# Designing a nanobody against a ribonuclease P protein

The target is the protein component of ribonuclease P, the enzyme that trims precursor tRNA, from a bacterium of the Patescibacteria group.

Target sequence: MLTRVNRLTGTGNFDRVKEEGSLFQSESFAIAILLREDEEPSRFGFIVSNKISKRANIRNKIKRILREAVKANLPELKSGFDVIFLVKKVALARQTKDIMNEVSVVFKKADLFK

Starting nanobody sequence: DVQLVESGGGLVQPGGSLRLSCAASGRTEGIASSGWFRQAPGKAREFVVAIDLFDFTKDAVSLEGRFTISRDNAKNTVYLQINSLRPEDTAVYYCASGRRIPDDDDYREEYFDYWGQGTLVTVSS

Predicted structure:
């Protein structure tokens, strides 16, 4: 689980990342990334639409997998970013290890590693 | 940046079908939505159909489901299938794409950053 300092919260913050951020695509999700003008810890948010699954336990499972992937990479990630995961329907059919690998690959593509 | 090129327009008979294509080139990874608009002579340009990065689609209710959007990511191409063509469907059809991640099924013209030159569809009367 991500600590509080690494959680993106508040609709205003989510909206800003969605409106101003840069988009990077993967098969199971996209990420939107916005660099802040500070050096505070990077913050991560996770959006799983009800259109993808109406079952809350399914949506929460996907969010948990993504949080674990972020946690696994966190010591090697840059500070100062707000990042939102935008989950695609295909994630429902993917194994945990494949989703976690996708996270590492897209973070490298987005130049989020130190 | 992003360039969009429509193709597939032409003259068709009422009741017929037509498939329009929109090929995208340039920096296409940042595209969060793609859609089709149309403009009949003497009328304002109007929304037809759109698809978002999640592959969810929205069409204009007034078109009664006759217009279907699809996407081929390998070819960076978006398609518009038009069925049961009517004379009032005569218009220039524009492909559009944008970087804005849609919140709802709200697809206004100002949300789209890139536009094609349009392709004319004429339905004989």
């Amino acid at each position: 689980m991500l600590t509080r300092v690494n959680r993106l919260t508040g609709t205003g913050n989510f909206d800003r990342v969605k409106e101003e951020g840069s988009l990077f695509q993967s098969e199971s999700f996209a990420i939107a990334i916005l660099l802040r003008e500070d050096e505070e810890p990077s913050r991560f948010g996770f959006i799983v639409s009800n259109k993808i699954s109406k079952r809350a336990n399914i949506r929460n499972k996907i969010k948990r997998i993504l949080r674990e992937a972020v946690k696994a990479n966190l010591p090697e990630l840059k500070s100062g970013f707000d990042v939102i995961f935008l989950v695609k329907k295909v994630a429902l059919a993917r194994q945990t290890k494949d989703i976690m690998n996708e996270v590492s690959v897209v973070f490298k593509k987005a130049d989020l590693f130190k | 940046d992003v360039q969009l090129v429509e193709s597939g327009g032409g003259l068709v008979q009422p009741g017929g079908s037509l498939r329009l294509s929109c090929a995208a080139s340039g920096r296409t990874e940042g595209i969060a939505s793609s859609g089709w608009f149309r403009q009949a002579p003497g009328k304002a340009r109007e929304f037809v159909v759109a698809i978002d990065l999640f592959d969810f689609t929205k069409d204009a209710v007034s078109l009664e489901g006759r217009f279907t959007i699809s996407r081929d990511n390998a070819k960076n191409t978006v398609y518009l299938q038009i069925n049961s063509l009517r004379p009032e469907d005569t218009a220039v059809y524009y492909c559009a794409s944008g970087r804005r991640i849609p919140d709802d099924d709200d697809y206004r013209e100002e949300y789209f950053d890139y536009w094609g030159q349009g392709t004319l569809v004429t339905v004989s009367s």

The site combines strand residues (L23, F24, Q25, L86, V87) with lysines in the surrounding helices (K18, K109) and a loop (K51, beside I52). The nanobody meets it with all three binding loops, CDR1, CDR2 and CDR3. Numbering is sequential along each chain and follows no antibody scheme.

Every structure and outcome here is computed, not measured. All mutations are in the nanobody, and each variant is compared with the parent sequence, the best design up to that point.

## Variant 1

What does A32L+L53W+I101A+D105S do, spread over all three loops?

Prediction: It ranks far lower, and the model finds no reliable complex. In the parent, I101 rests against target K18 and D105 forms a salt bridge with target K51, while A32 and L53 only graze target L23. The mutations trim the first pair and enlarge the second, so lost contacts or crowding could be responsible.

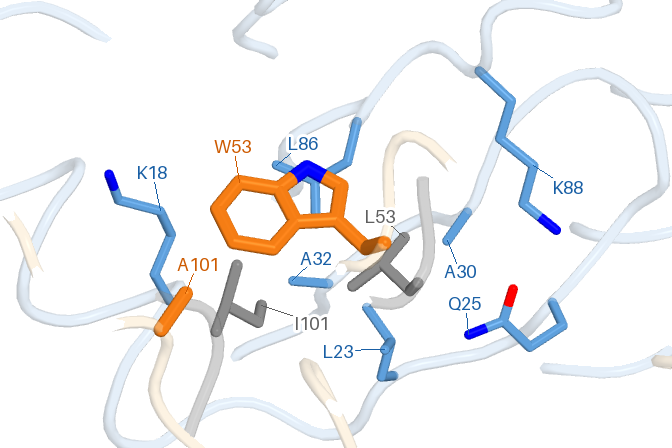
L53W and I101A near target K18, L23, Q25 and L86, with old side chains gray, new ones orange and target residues blue. In every panel, a dashed line is a polar contact in that particular model; the description keeps to bonds found in a majority of the models.

## Variant 2

How does E29D in CDR1 fare alone?

Prediction: The calculation disfavors it. E29 lies against target F24 and Q25, hydrogen-bonds with Q25 and pairs with the charge of target K109. Aspartate keeps the negative charge but is one carbon shorter, which may make that arrangement harder to reach in this sequence. No dependable pose emerges to confirm this.

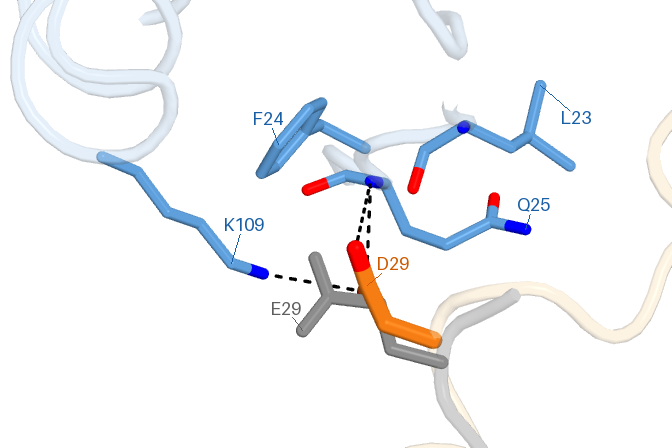
E29D beside target F24, Q25 and K109.

## Variant 3

What happens with E29D+G30S+F56D+I101V?

Prediction: It ranks about level with the parent, which is retained. The pose shifts. D29 reaches target F24, Q25 and K109 but lacks the hydrogen bond to the Q25 backbone, and S30, like glycine, only brushes target L23.

In CDR2, D56 trades phenylalanine's packing on target I52 for a salt bridge with target K51. In CDR3, V101 loses hold of target K18 while R100 settles against target E19. Gains and losses may roughly cancel.

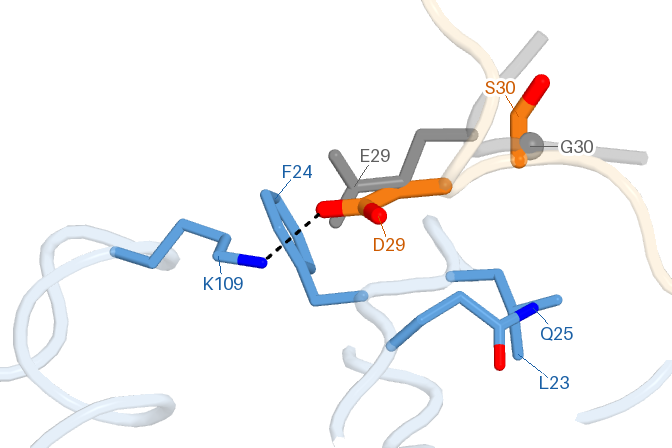
E29D and G30S near target L23, F24, Q25 and K109.

## Variant 4

And the pair E29D+I101V?

Prediction: The calculation has no real preference, so the parent stays. D29 keeps the links to target Q25 and K109 but leaves target F24, and V101 makes no lasting contact. Nanobody R27 gains a hydrogen bond to the target L23 backbone, and R100 a salt bridge with target E19. Since E29D alone ranks lower, valine appears to offset it, perhaps by letting CDR3 settle differently.

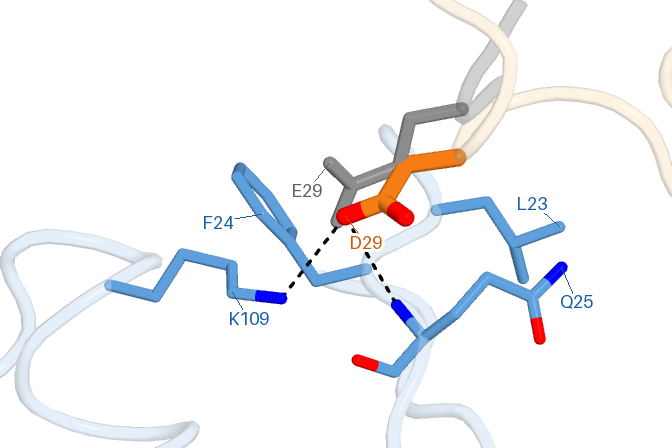
E29D with target L23, F24, Q25 and K109.

## Variant 5

Where does E29D+F54E+F56W+D105S rank?

Prediction: Far below the parent, with no trustworthy pose. F54 normally covers target L86 and V87, a hydrophobic patch where glutamate's charge would be costly to bury. The variant also enlarges the ring that meets target K51 and I52 and removes D105's partner charge for K51, so no single cause can be isolated.

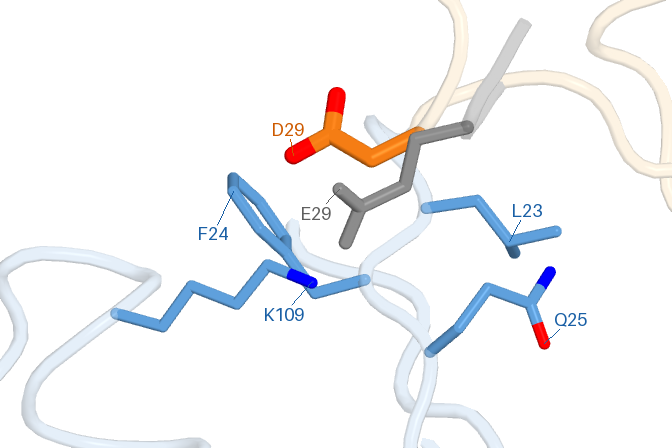
E29D and neighboring target F24, Q25 and K109.

## Variant 6

What is the effect of R108E+Y111D in CDR3?

Prediction: The variant is much less likely to bind, by the model, and cannot be placed with confidence. Neither original residue touches the target consistently, so contacts do not explain this. Extra negative charge in an already acidic loop might disturb its shape.

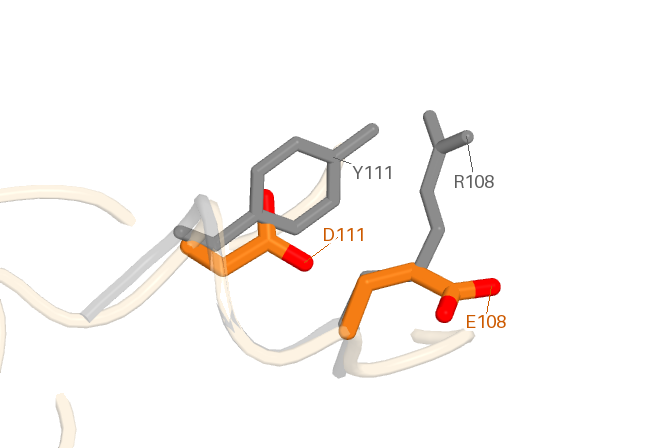
R108E and Y111D overlaid on the parent's pose, with no target residue close enough to draw.

## Variant 7

How does the model treat I101L in CDR3?

Prediction: It is strongly disfavored, and the docking becomes uncertain. I101 packs against target K18. Leucine has the same size and hydrophobicity but branches one carbon farther from the backbone, which suggests that shape matters here, for the fit or for the loop's conformation.

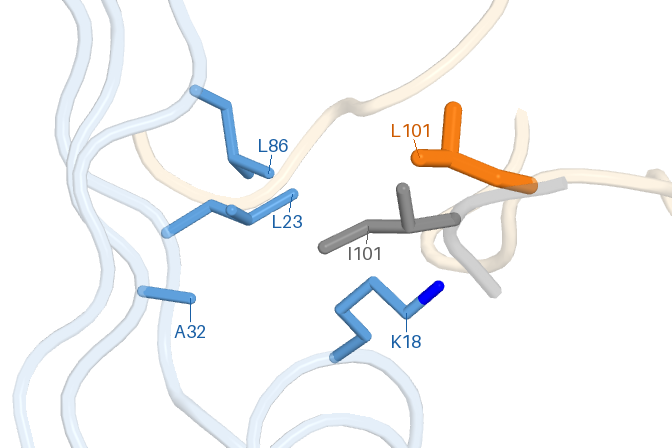
I101L near target K18, L23 and L86.

## Variant 8

What about I101E at the same position?

Prediction: This ranks far lower too. Glutamate could in principle pair with target K18, but no credible complex appears. It gives up isoleucine's nonpolar, beta-branched shape, which seems to count for more than an opposite charge.

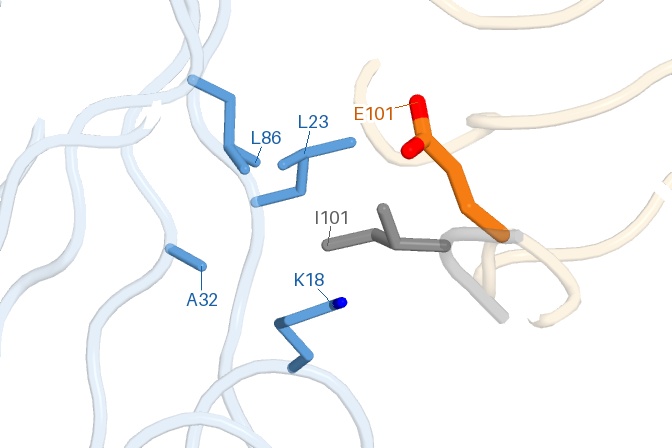
I101E overlaid on the parent's pose, near target K18, L23 and L86.

## Variant 9

What comes of E29D+G30S+L53F+F56D?

Prediction: The calculation heavily disfavors it and settles on no clear pose. It differs from variant 3, which ranks level, by adding L53F and keeping I101. L53 sits at the edge of contact with target L23, Q25, A30 and K88, where a ring may fit poorly. The absence of valine at 101 could equally matter.

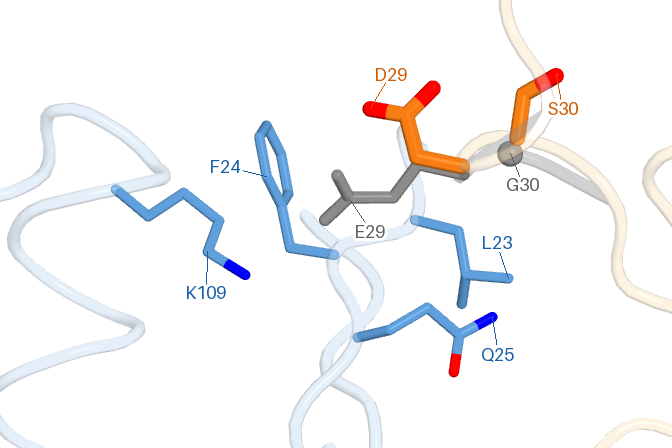
E29D and G30S overlaid on the parent's pose, beside target L23, F24, Q25 and K109.

## Variant 10

How does P102L in CDR3 compare with the parent?

Prediction: It is about as likely to bind, by the model, and is not adopted. Neither proline nor leucine holds a contact here. The effects are indirect and may balance: nanobody L53 packs against target L23, A30 and L86, while F54 leaves target V87.

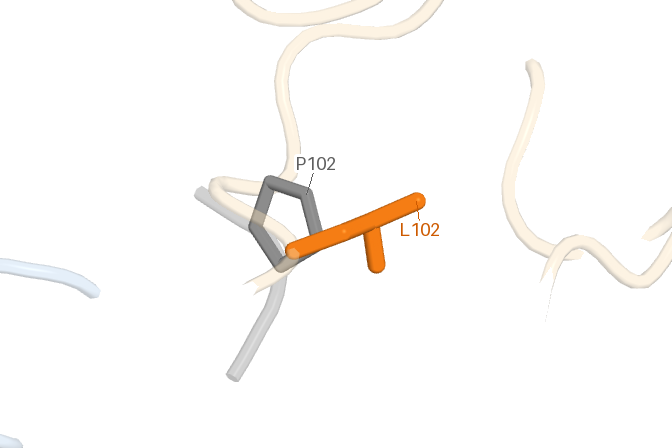
P102L, with no target residue near enough to show.

## Variant 11

What does S33A in CDR1 do?

Prediction: It ranks higher, and S33A enters the parent sequence. Neither side chain has a stable contact with the target, so the interface offers no direct explanation. Removing the hydroxyl may help the base of the loop pack within the nanobody.

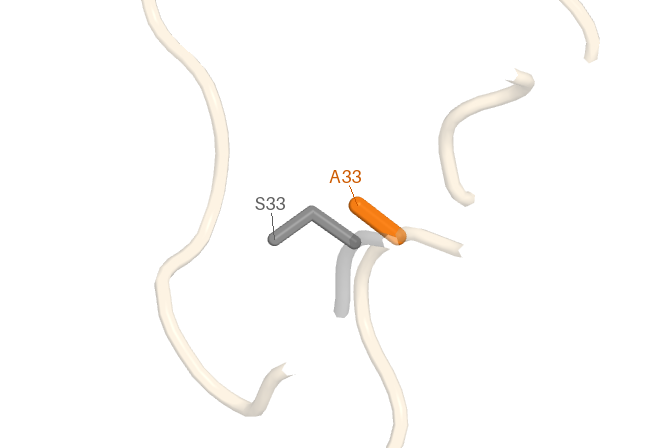
S33A, with no target residue within drawing range.

## Variant 12

How does P102L fare in the parent carrying S33A?

Prediction: This time the calculation disfavors it. Position 102 still stays off the target, although nanobody F56 gains packing on target K89 and D103 a salt bridge with target K18. Added contacts do not account for a lower rank. Proline's rigidity may be useful in this background.

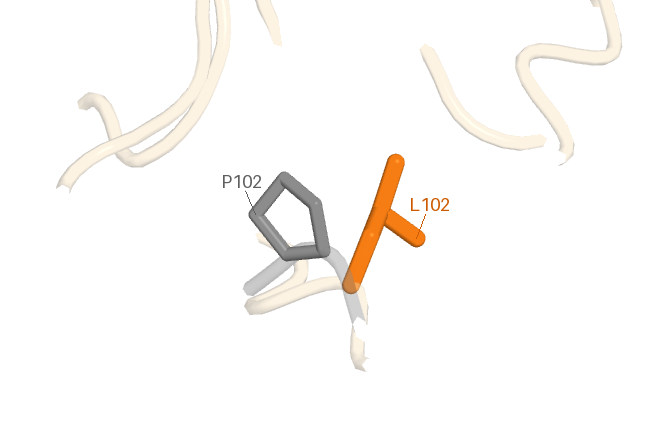
P102L, shown without target residues because none is close.

## Variant 13

What is the result of E29Q+G30S+F54W+I101E?

Prediction: Binding is far less likely, by the model, and no pose is convincing. Glutamine removes the charge that pairs with target K109. Tryptophan replaces F54, which in this parent lies on target L86 and shares a backbone hydrogen bond with target K89. I101E is strongly disfavored alone and may be enough to explain the drop, so little can be inferred about the others.

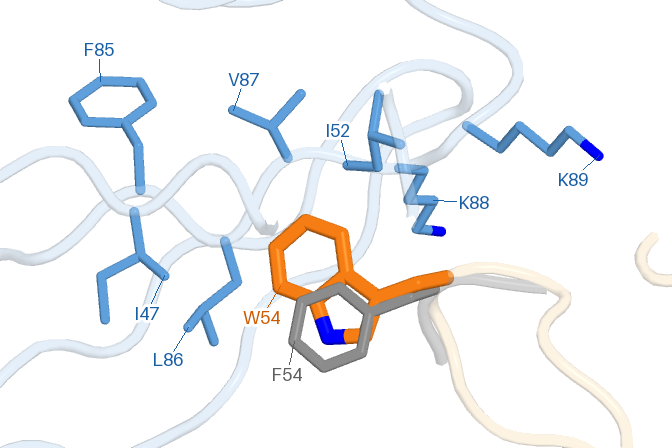
F54W overlaid on the parent's pose, near target I52, L86, V87 and K89.

## Variant 14

Where does E29D+G30S+I101V+D104K land?

Prediction: It ranks far higher, and all four mutations are carried forward. D29 preserves glutamate's contacts with target F24, Q25 and K109, and S30 still only skims target L23.

The visible change is in CDR3. V101 packs against target K18 and L86 and forms a backbone-to-backbone hydrogen bond with K18. R100 gains packing and a salt bridge with target E19, though D103 comes near the like charge of target D15.

The smaller valine may let the loop sit closer, but it makes no such contacts in variants 3 and 4. K104 has no steady contact and might influence the loop's shape. The credit belongs to the combination.

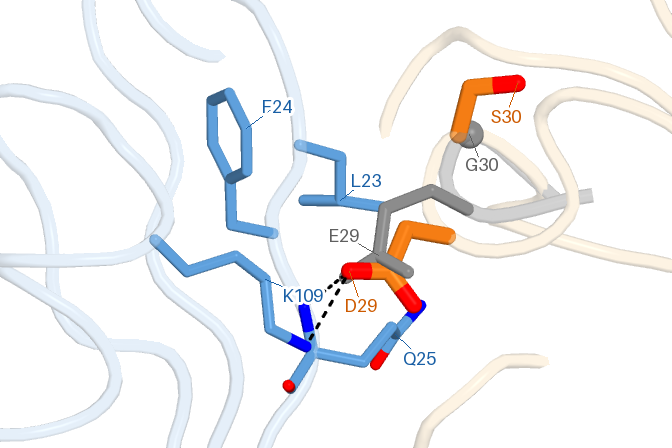
E29D and G30S alongside target L23, F24, Q25 and K109.

## Variant 15

What happens when I31F+R100Y puts rings in CDR1 and CDR3?

Prediction: The calculation strongly disfavors the pair and yields no reliable complex. I31 hydrogen-bonds to target Q25 through its backbone, which a bulkier side chain could displace. Tyrosine cannot reproduce R100's salt bridge with target E19. Either change could be responsible.

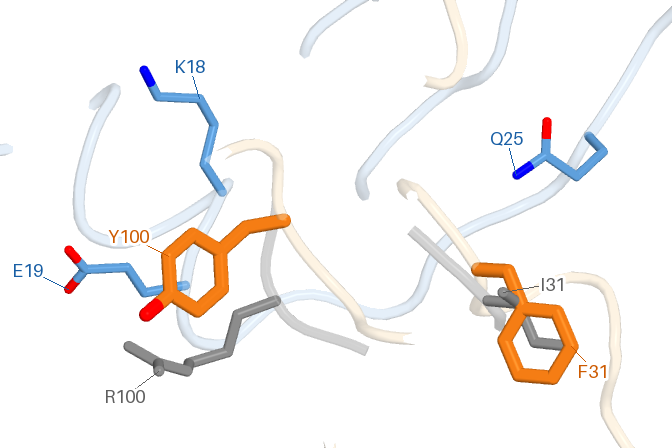
I31F and R100Y near target K18, E19 and Q25.

## Variant 16

How does R27V+F54W, in CDR1 and CDR2, perform?

Prediction: It is more likely to bind, by the model, and becomes the parent sequence. F54 packs on target L86 and V87, whereas W54 spans target I52 and L86 and hydrogen-bonds to the V87 backbone, presumably through its ring NH. Nanobody L53 also comes to rest on L86.

V27 gives up arginine's packing on target F24 and its hydrogen bond to the target L23 backbone. The contacts point to tryptophan as the source of the gain, but neither mutation is tested alone.

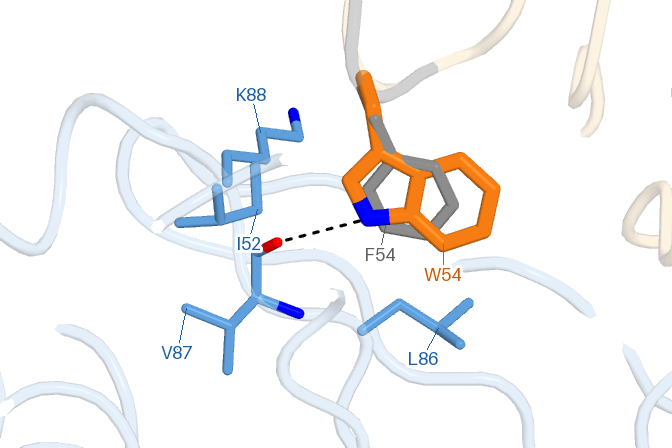
F54W among target I52, L86, V87 and K88.

## Variant 17

What does L53F+F56Y do in CDR2?

Prediction: It ranks far lower. F53 extends leucine's packing on target L86 to target A30 and K88. Y56 stays on target K51 but loses target I52, and nanobody D103 loses its salt bridge with target K18. The larger ring may push the nanobody out of position, or tyrosine's hydroxyl may suit the nonpolar I52 poorly.

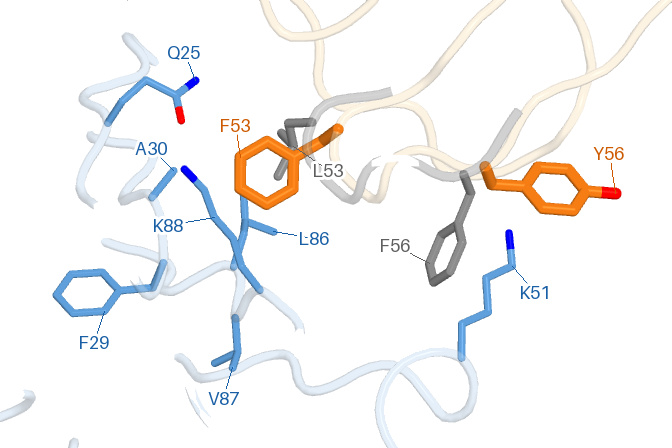
L53F and F56Y near target A30, K51, L86 and K88.

## Variant 18

How is D29H+V101M received by the model?

Prediction: It is strongly disfavored, with no well-defined pose. Histidine lacks the negative charge that D29 offers target K109. Methionine is longer and more flexible than the valine seated against target K18 and L86. Both changes plausibly disrupt the fit, and their effects cannot be separated.

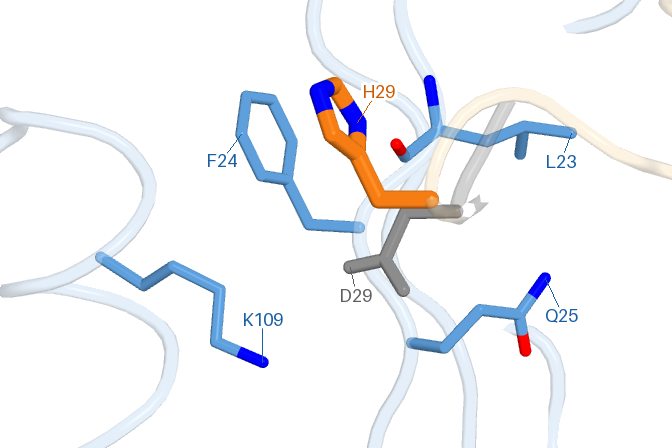
D29H next to target F24, Q25 and K109.

## Variant 19

What follows from R100P+D103N in CDR3?

Prediction: The variant is much less likely to bind, by the model, which cannot dock it reliably. Proline removes the salt bridge with target E19 and constrains the backbone next to V101. Asparagine would relieve repulsion from target D15 but forfeits D103's salt bridge with target K18. Any relief seems to be outweighed.

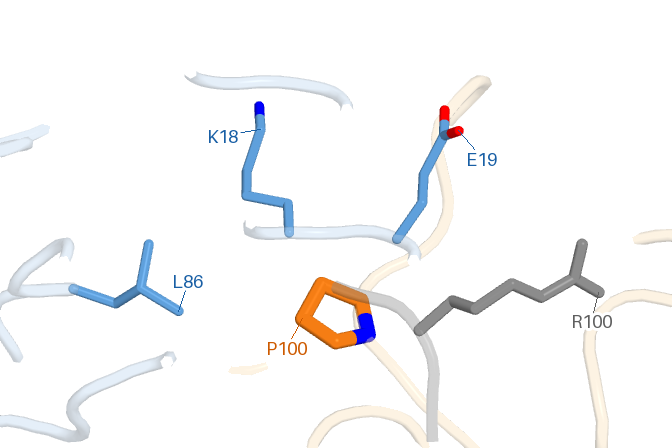
R100P near target K18, E19 and L86.

## What the predictions favor

The best design is variant 16, which carries R27V+E29D+G30S+S33A+F54W+I101V+D104K. It ranks far above the start, and its interface is predicted with confidence.

Final nanobody sequence: DVQLVESGGGLVQPGGSLRLSCAASGVTDSIAASGWFRQAPGKAREFVVAIDLWDFTKDAVSLEGRFTISRDNAKNTVYLQINSLRPEDTAVYYCASGRRVPDKDDYREEYFDYWGQGTLVTVSS

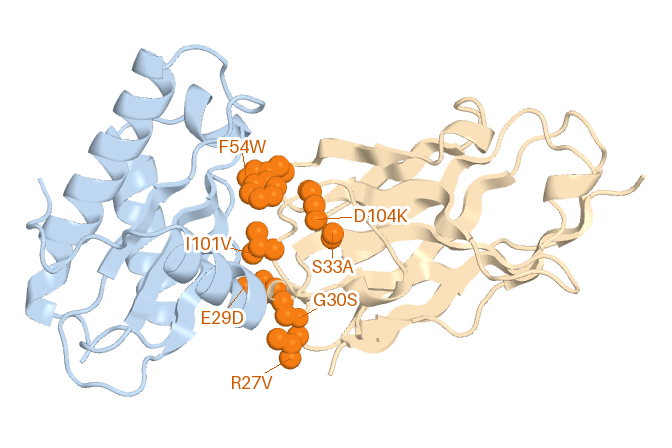
The whole final complex, with the target pale blue, the nanobody pale orange and side chains that differ from the start as orange spheres.

In CDR1, the predictions favor an acidic residue at 29 that reaches target K109 and lies along target F24 and Q25, supported by the backbone of I31. Whether aspartate serves as well as glutamate depends on the rest of the sequence. Alanine is preferred to serine at 33, away from the target.

In CDR2, they favor hydrophobic cover for target I52 and L86: leucine at 53, tryptophan at 54, which also bonds to the target V87 backbone, and phenylalanine at 56.

In CDR3, they favor a compact, beta-branched residue at 101 against target K18, flanked by complementary charges: R100 for target E19, D103 for target K18 and D105 for target K51.

The clearest things to avoid are leucine and glutamate at 101, each disfavored alone. Variants that put a ring at 53, add acid at 108 and 111, or remove the charge at 29, 100, 103 or 105 also rank far lower, though those changes are only tested in combination.